The site on this target, a rhodanese domain-containing protein from Agaricomycetes incertae sedis, posed a mixed chemical problem. Nonpolar side chains from a helix and nearby strands lay beside exposed backbone groups and charged loop residues. Covering such a surface means shielding hydrocarbon from water without stranding polar groups that need hydrogen bonds.

Target sequence: MAQPTNPTESATAWHDAYPTPKLDIPRISAAELADLVRTKTVGVDYIVVDVRRTDFEDTFVKGAINLPAHSFYPTVSTIAAVLSRIPLVIFHCNSCSPTGRGPRAAGWYTEELERQGIPAAQSSARVLDGGIKEYSRLYRDDNELISKL

The starting design was a 64-residue minibinder: QLYTVEFRLNGGSITFRMARESLIRFIIYLIENFDDFEVIIDDDDDDDEYFYEYLAYLLRRRNQ

Backbone model:
């Protein structure tokens, strides 16, 4: 487990105890996600997994579930077992920078599906490009697309 | 309102937070796809009694 070392610096990154996953998981845009929310059935066709923890505030994608990234990896086998009958699982954090919480969760999910022998045709991960920051910028006033806390 | 919900499946457990509508849909998803699971909702709101009875109804149907 990561150890704190210095009072003036972040001692370790939250993910230091966990393997680095594939980070090249395909992305979808805010507009593509909005189209899914308008036209498809959450829990059947797709699900959105919001991996924010302390910054899970203000808005979230309509129908999203919150599953913080900080506890994601230790439970990934159960997450895959529970979600793998949903063909499209969309992960995001605040901004989804290339090495951020969203991409890591998507990578861990993808690698766990592979380990369990679950084909990509059955369930696959995406990252919401721009995260909730971009989605909320575009859609915060549309209560069919976004929820407010 | 967000619900904190623990799902237990095959000896594993995960905890999500989700809105009421999402919880209904997710329970239906679980019933349709899994033979056995547990759902534990950690909520003190007395105004939700009707909602909890509806969830119990859905879960009882999985045995049919």
């Amino acid at each position: 487990m990561a150890q704190p070392t210095n009072p003036t610096e972040s001692a370790t990154a939250w993910h230091d105890a966990y393997p680095t996953p594939k980070l090249d998981i395909p992305r979808i845009s805010a507009a593509e996600l909005a189209d899914l929310v308008r036209t498809k059935t959450v829990g059947v066709d797709y699900i959105v997994v919001d991996v924010r923890r302390t910054d899970f505030e203000d808005t979230f994608v309509k129908g999203a579930i919150n599953l913080p990234a900080h506890s994601f990896y230790p439970t990934v086998s159960t997450i895959a077992a529970v979600l793998s009958r949903i063909p499209l699982v969309i992960f995001h954090c605040n901004s989804c920078s290339p090495t951020g919480r969203g991409p890591r969760a998507a990578g861990w999910y993808t690698e766990e599906l592979e380990r369990q022998g679950i084909p990509a045709a059955q369930s696959s991960a995406r990252v919401l490009d721009g995260g909730i920051k971009e989605y909320s910028r575009l859609y915060r006033d549309d209560n069919e697309l976004i929820s407010k806390l | 309102q967000l619900y904190t919900v623990e799902f237990r499946l095959n000896g594993g457990s995960i905890t999500f937070r989700m809105a009421r509508e999402s919880l209904i849909r997710f329970i239906i998803y679980l019933i349709e796809n899994f033979d056995d699971f547990e759902v534990i909702i950690d909520d003190d709101d007395d105004d939700d009694e009707y909602f909890y009875e509806y969830l119990a109804y859905l879960l009882r149907r999985r045995n049919q």

All structures here were models, so every effect on binding is a prediction and not a measurement. At the start, the binder's second strand ran along the target, with binder R17 making a backbone hydrogen bond to target N66. The binder's first helix reached target V82, L83 and R85. Each variant was made from the best design so far and compared with it.

## Variant 1: position 12

Swapping G to L at position 12 lowered computed binding. The glycine, in the binder's second strand, had only grazed target T78. Leucine rested against that threonine, but binder I14 lost touch with target V82. The added bulk may have disturbed neighbouring packing, or the backbone may have needed glycine's flexibility.

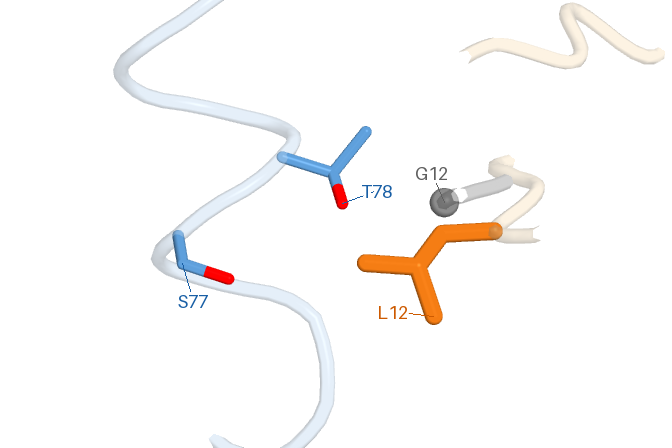
G to L at position 12 near target S77 and T78, with the old side chain gray, the new one orange and target residues blue. Here and below, any dashes link polar atoms that lie close in one sampled model; the discussion ignores those that don't recur across predictions.

## Variant 2: position 16

With F to S at position 16, the modelled interface deteriorated sharply. The phenylalanine had projected from the second strand onto target I65 and L67, and the serine variant could not be placed with confidence. A small hydroxyl side chain is probably a poor substitute for a ring covering these aliphatic residues.

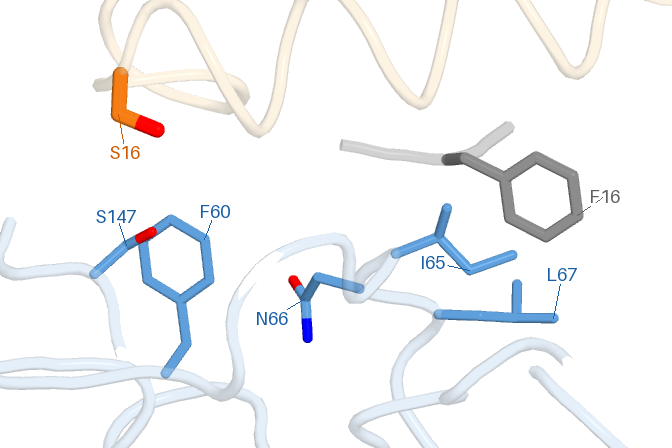
F to S at position 16, with the variant laid onto the earlier pose beside target I65, N66 and L67.

## Variant 3: position 17

The swap of R to L at position 17 left the ranking essentially unchanged. Arginine had leaned on target F56 and N66, hydrogen-bonding to N66 through both backbone and side chain. Leucine kept the packing and the backbone bond, which suggested that the charge and side-chain bond were dispensable. The swap was not retained.

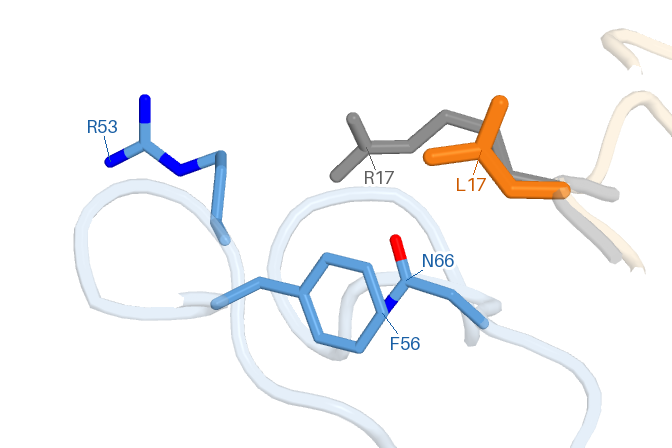
R to L at position 17 among target R53, F56 and N66.

## Variant 4: position 17

Changing R to N at position 17 also left computed binding about level. Asparagine preserved the packing and both kinds of hydrogen bond with target N66, but no longer reached target F56. That aromatic contact apparently could be spared too, at least with N66 still engaged. Arginine stayed in place.

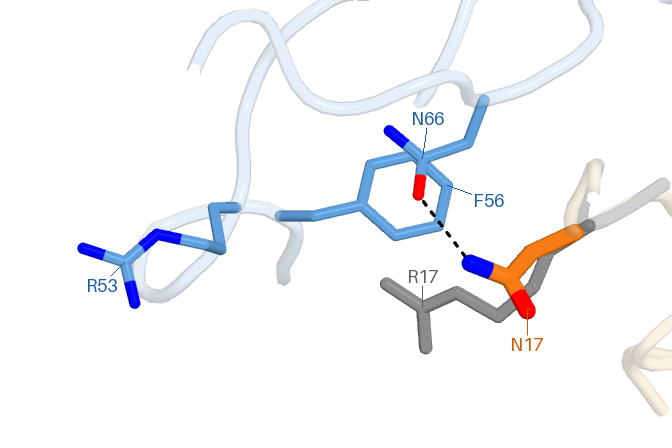
R to N at position 17, shown with target R53, F56 and N66.

## Variant 5: position 18

The variant with M to R at position 18 ranked far lower. Methionine, on the second strand, had lain against target I65, whereas arginine left the complex without a reliable pose. Both side chains are long and flexible, so the likely difficulty was bringing a bulky charged tip onto a nonpolar surface.

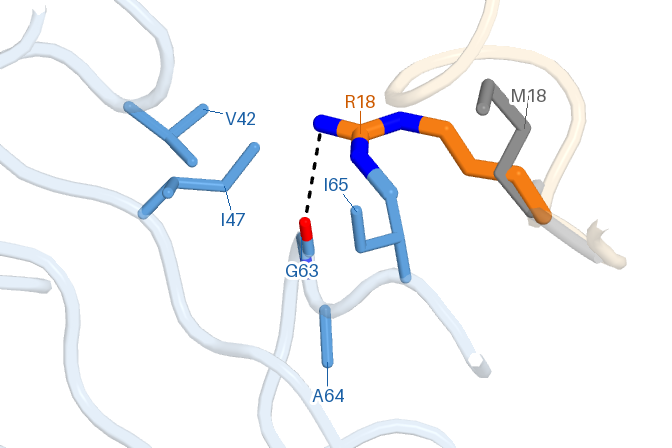
M to R at position 18 near target I47, A64 and I65.

## Variant 6: position 50

Replacing Y with E at position 50 made no appreciable difference by the score. This position, in the binder's second helix, had no lasting contact with the target as either residue. That probably explains why such a large chemical change passed unnoticed. It was not carried forward.

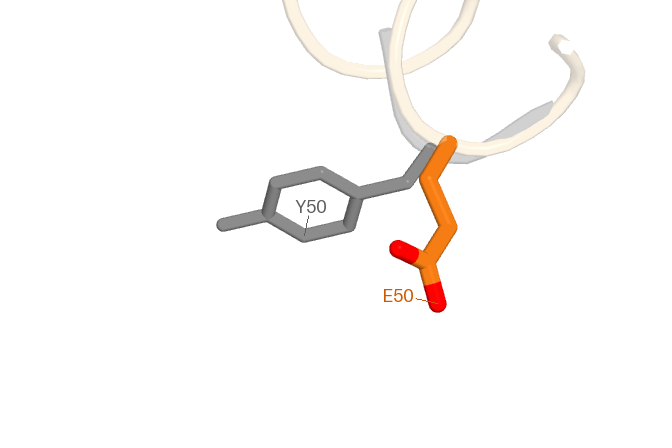
Y to E at position 50, with no target residue close enough to draw.

## Variant 7: position 34

Computed binding went down with F to S at position 34. From the loop after the first helix, phenylalanine had covered target V82 and R85. Serine held neither, and the backbone of binder N33 lost its hydrogen bond to R85. Binder F16 and L30 picked up contact with V82, but this apparently did not replace the ring.

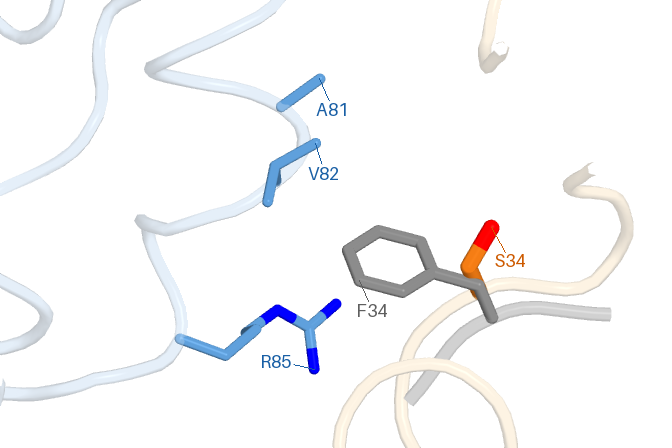
F to S at position 34 beside target A81, V82 and R85.

## Variant 8: positions 15 and 29

Combining T to M at position 15 with Y to I at position 29 gave a variant that was inferior by the score. Position 15, in the second strand, only brushed the target before and after. In the first helix, tyrosine had packed against target V82, R85 and I86 and hydrogen-bonded to the backbone of V82 and R85. Isoleucine touched target G43, R85 and I86 but had no hydroxyl to offer, and binder F26 lost target I47 and L83. The missing tyrosine was a plausible cause, though neither swap was tested alone.

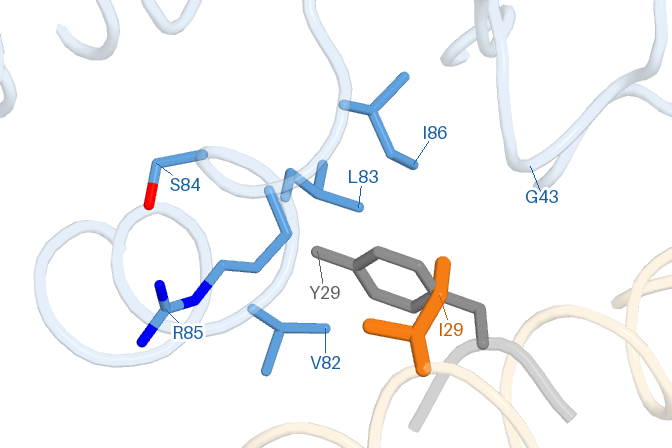
Y to I at position 29, with target G43, V82, R85 and I86.

## Variant 9: positions 14 and 22

Together, I to F at position 14 and S to E at position 22 made the modelled interface deteriorate severely. The second-strand isoleucine had nestled among target T75, T78, I79 and V82, while the first-helix serine had hydrogen-bonded to the backbone of target G63. No trustworthy pose emerged. Either larger residue could have caused crowding, and their effects could not be separated.

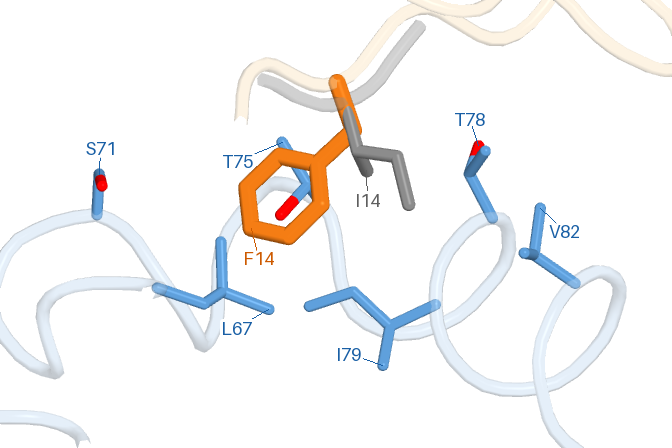
I to F at position 14, with the variant laid onto the earlier pose near target T75, T78, I79 and V82.

## Variant 10: position 22

Swapping S to A at position 22 raised computed binding, and this became the best design so far. Serine's hydrogen bond to the backbone of target G63 gave way to simple packing against that glycine. The bond may not have repaid the cost of taking a hydroxyl out of water. Alanine also favors helices, and its methyl group can sit close to a residue with no side chain.

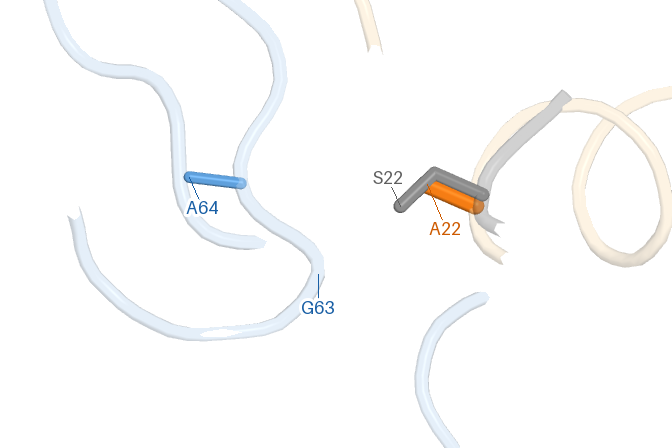
S to A at position 22 next to target G63 and A64.

## Variant 11: positions 2 and 39

The variant carrying L to I at position 2 and V to L at position 39 ranked higher, and both swaps joined A22 in the best design so far. In the first strand, isoleucine kept leucine's contacts with target F60 and L149 but gave up F56. Position 39, in the third strand, had no consistent target contact either way. Binder M18 gained target A64 and binder F26 gained target I65, while binder I14 and F26 both left target V82. A subtle reseating may have helped, but neither swap could be credited individually.

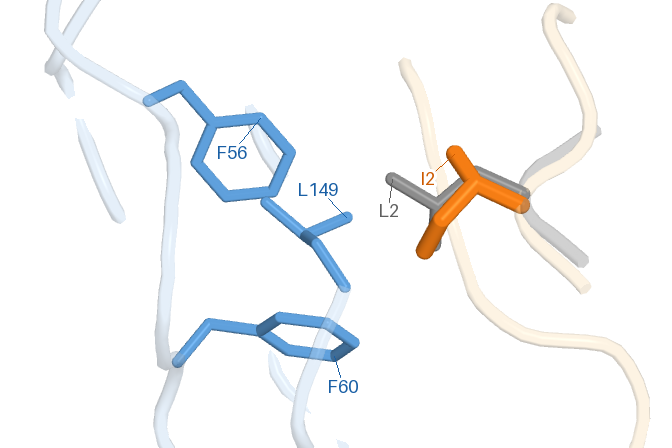
L to I at position 2 near target F56, F60 and L149.

## Variant 12: positions 9 and 25

With L to H at position 9 and R to I at position 25, computed binding fell. The first-strand leucine had been only lightly in touch with target A81 and V82, and histidine made no stable contact. In the first helix, isoleucine settled onto target V42, which arginine had merely skimmed. However, binder M18 lost target A64, and binder F26 traded target I47 and I65 for V82. The new contacts may have been worth less than the old, though which swap was responsible remained unclear.

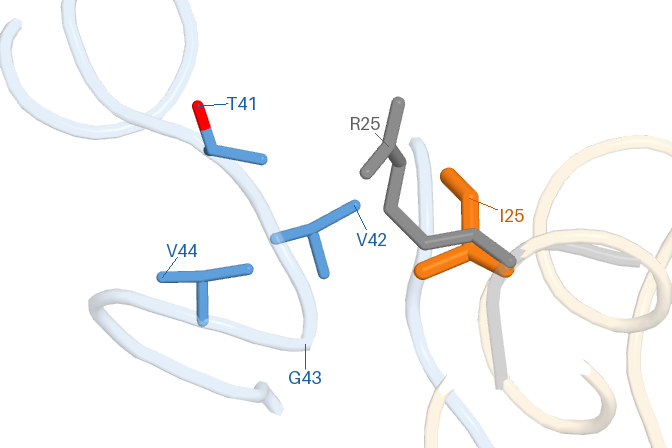
R to I at position 25 beside target T41, V42 and G43.

## Variant 13: position 16

The swap of F to A at position 16 was far inferior by the score. Alanine still touched target L67 but no longer reached I65. Binder F26 also lost I65, and binder M18 lost target A64. Taken with the serine result, this suggested that the position needed bulk, since a small residue fared badly whether polar or nonpolar.

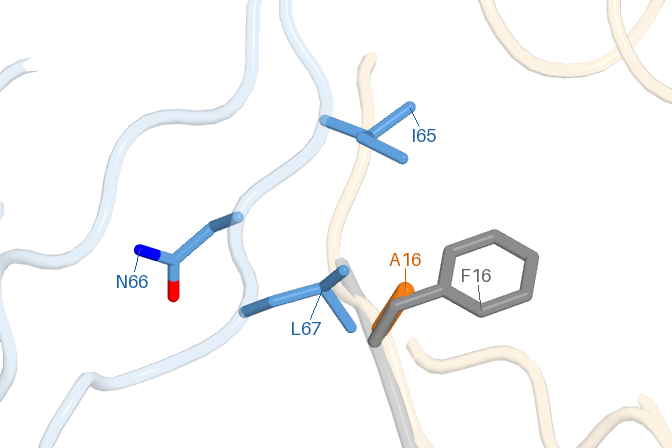
F to A at position 16, with target I65, N66 and L67.

## Variant 14: positions 9 and 16

Pairing L to H at position 9 with F to A at position 16 sent computed binding steeply down. Neither new residue held on to the target, and the binder shifted its pose. Binder I14, R17 and M18 came away from target T75, F56 and A64, respectively. Removing the ring had already caused a large drop by itself, so the histidine's share was uncertain.

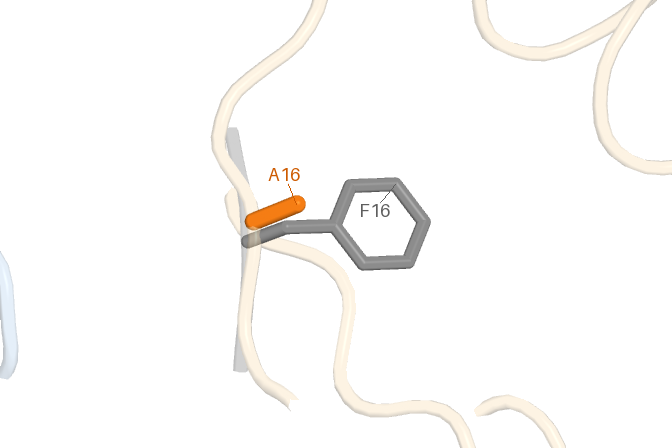
F to A at position 16, with the old binder laid onto the new pose and no target residue close enough to draw.

## Variant 15: position 17

Changing R to V at position 17 ranked the design much lower. Valine kept the backbone hydrogen bond to target N66 but lost all side-chain contact with N66 and F56. Binder M18 also left target A64, and binder F26 left target I47 and I65. Leucine and asparagine had both packed against N66, so valine may have been too short or branched too near the backbone. Those swaps, however, had been tested on the starting design.

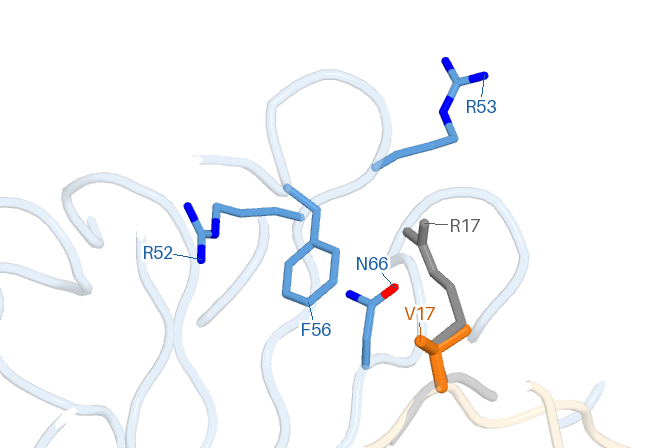
R to V at position 17 among target R52, R53, F56 and N66.

## Variant 16: position 22

The modelled interface deteriorated greatly with A to L at position 22. Alanine had sat against target G63, whereas leucine met target V42 instead. Again binder M18 lost target A64, and binder F26 moved from target I47 and I65 to V82. The space beside G63 seemed to fit a methyl group, with leucine probably nudging the helix out of place.

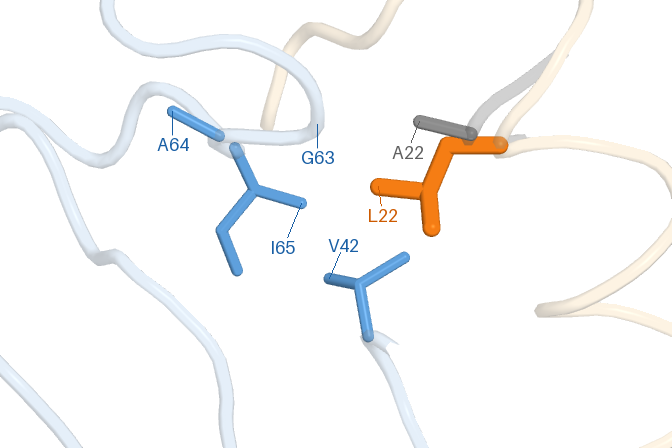
A to L at position 22 near target V42, G63, A64 and I65.

## Variant 17: positions 16 and 63

Computed binding dropped heavily when F to A at position 16 was combined with N to H at position 63. Binder position 63, in the terminal loop, stayed clear of the target as either residue. Alanine 16 retained target L67 and lost I65, much as it had alone, so the missing ring was the likely explanation.

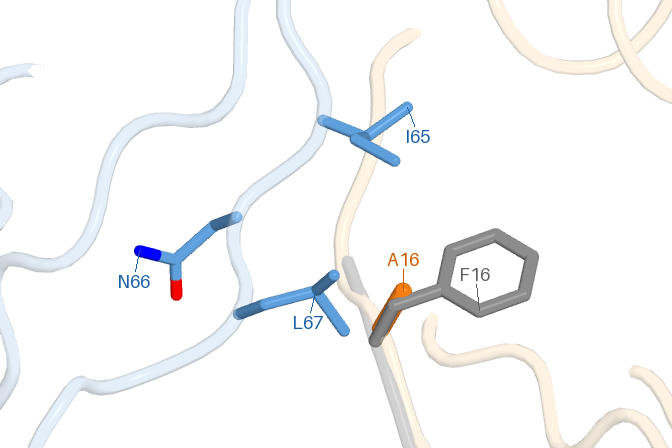
F to A at position 16 in the double variant, beside target I65, N66 and L67.

## The final design and its target

The overall best was variant 11, which ranked higher than the start and had a confidently predicted interface. It carried L to I at position 2, S to A at position 22 and V to L at position 39.

Final sequence: QIYTVEFRLNGGSITFRMAREALIRFIIYLIENFDDFELIIDDDDDDDEYFYEYLAYLLRRRNQ

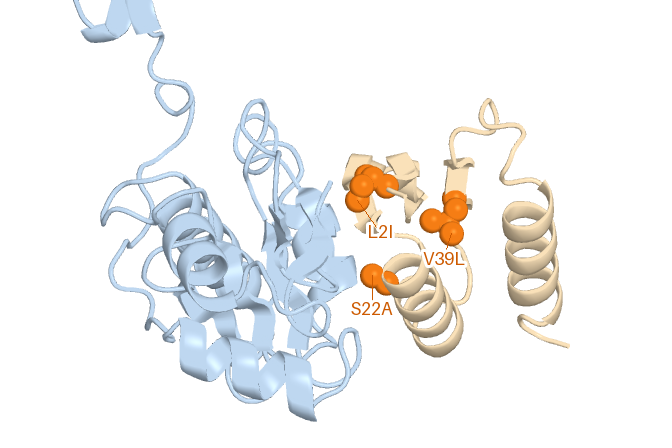
The whole final complex, with the target pale blue, the binder pale orange and the side chains that differ from the start as orange spheres.

The predictions favored nonpolar coverage around target I65 and L67, supplied by a large ring at binder position 16 and an uncharged methionine at 18. Binder F26 extended that patch to target I47 and L83, although it was never varied. At binder position 22, alanine suited the close approach to target G63 best. Position 17 accepted arginine, leucine or asparagine, each packing against target N66 while keeping the backbone hydrogen bond.

Along the target's helix, the models favored keeping binder F34 over target A81 and V82. They more tentatively supported binder I14 against target T75, T78 and I79, and binder Y29 bonding to the backbone of target V82 and R85, since those positions changed only in pairs. Binder I2 covered target F60 and L149. The predictions argued against small residues at binder positions 16 and 34, arginine at 18, valine at 17, and added bulk at 12 or 22.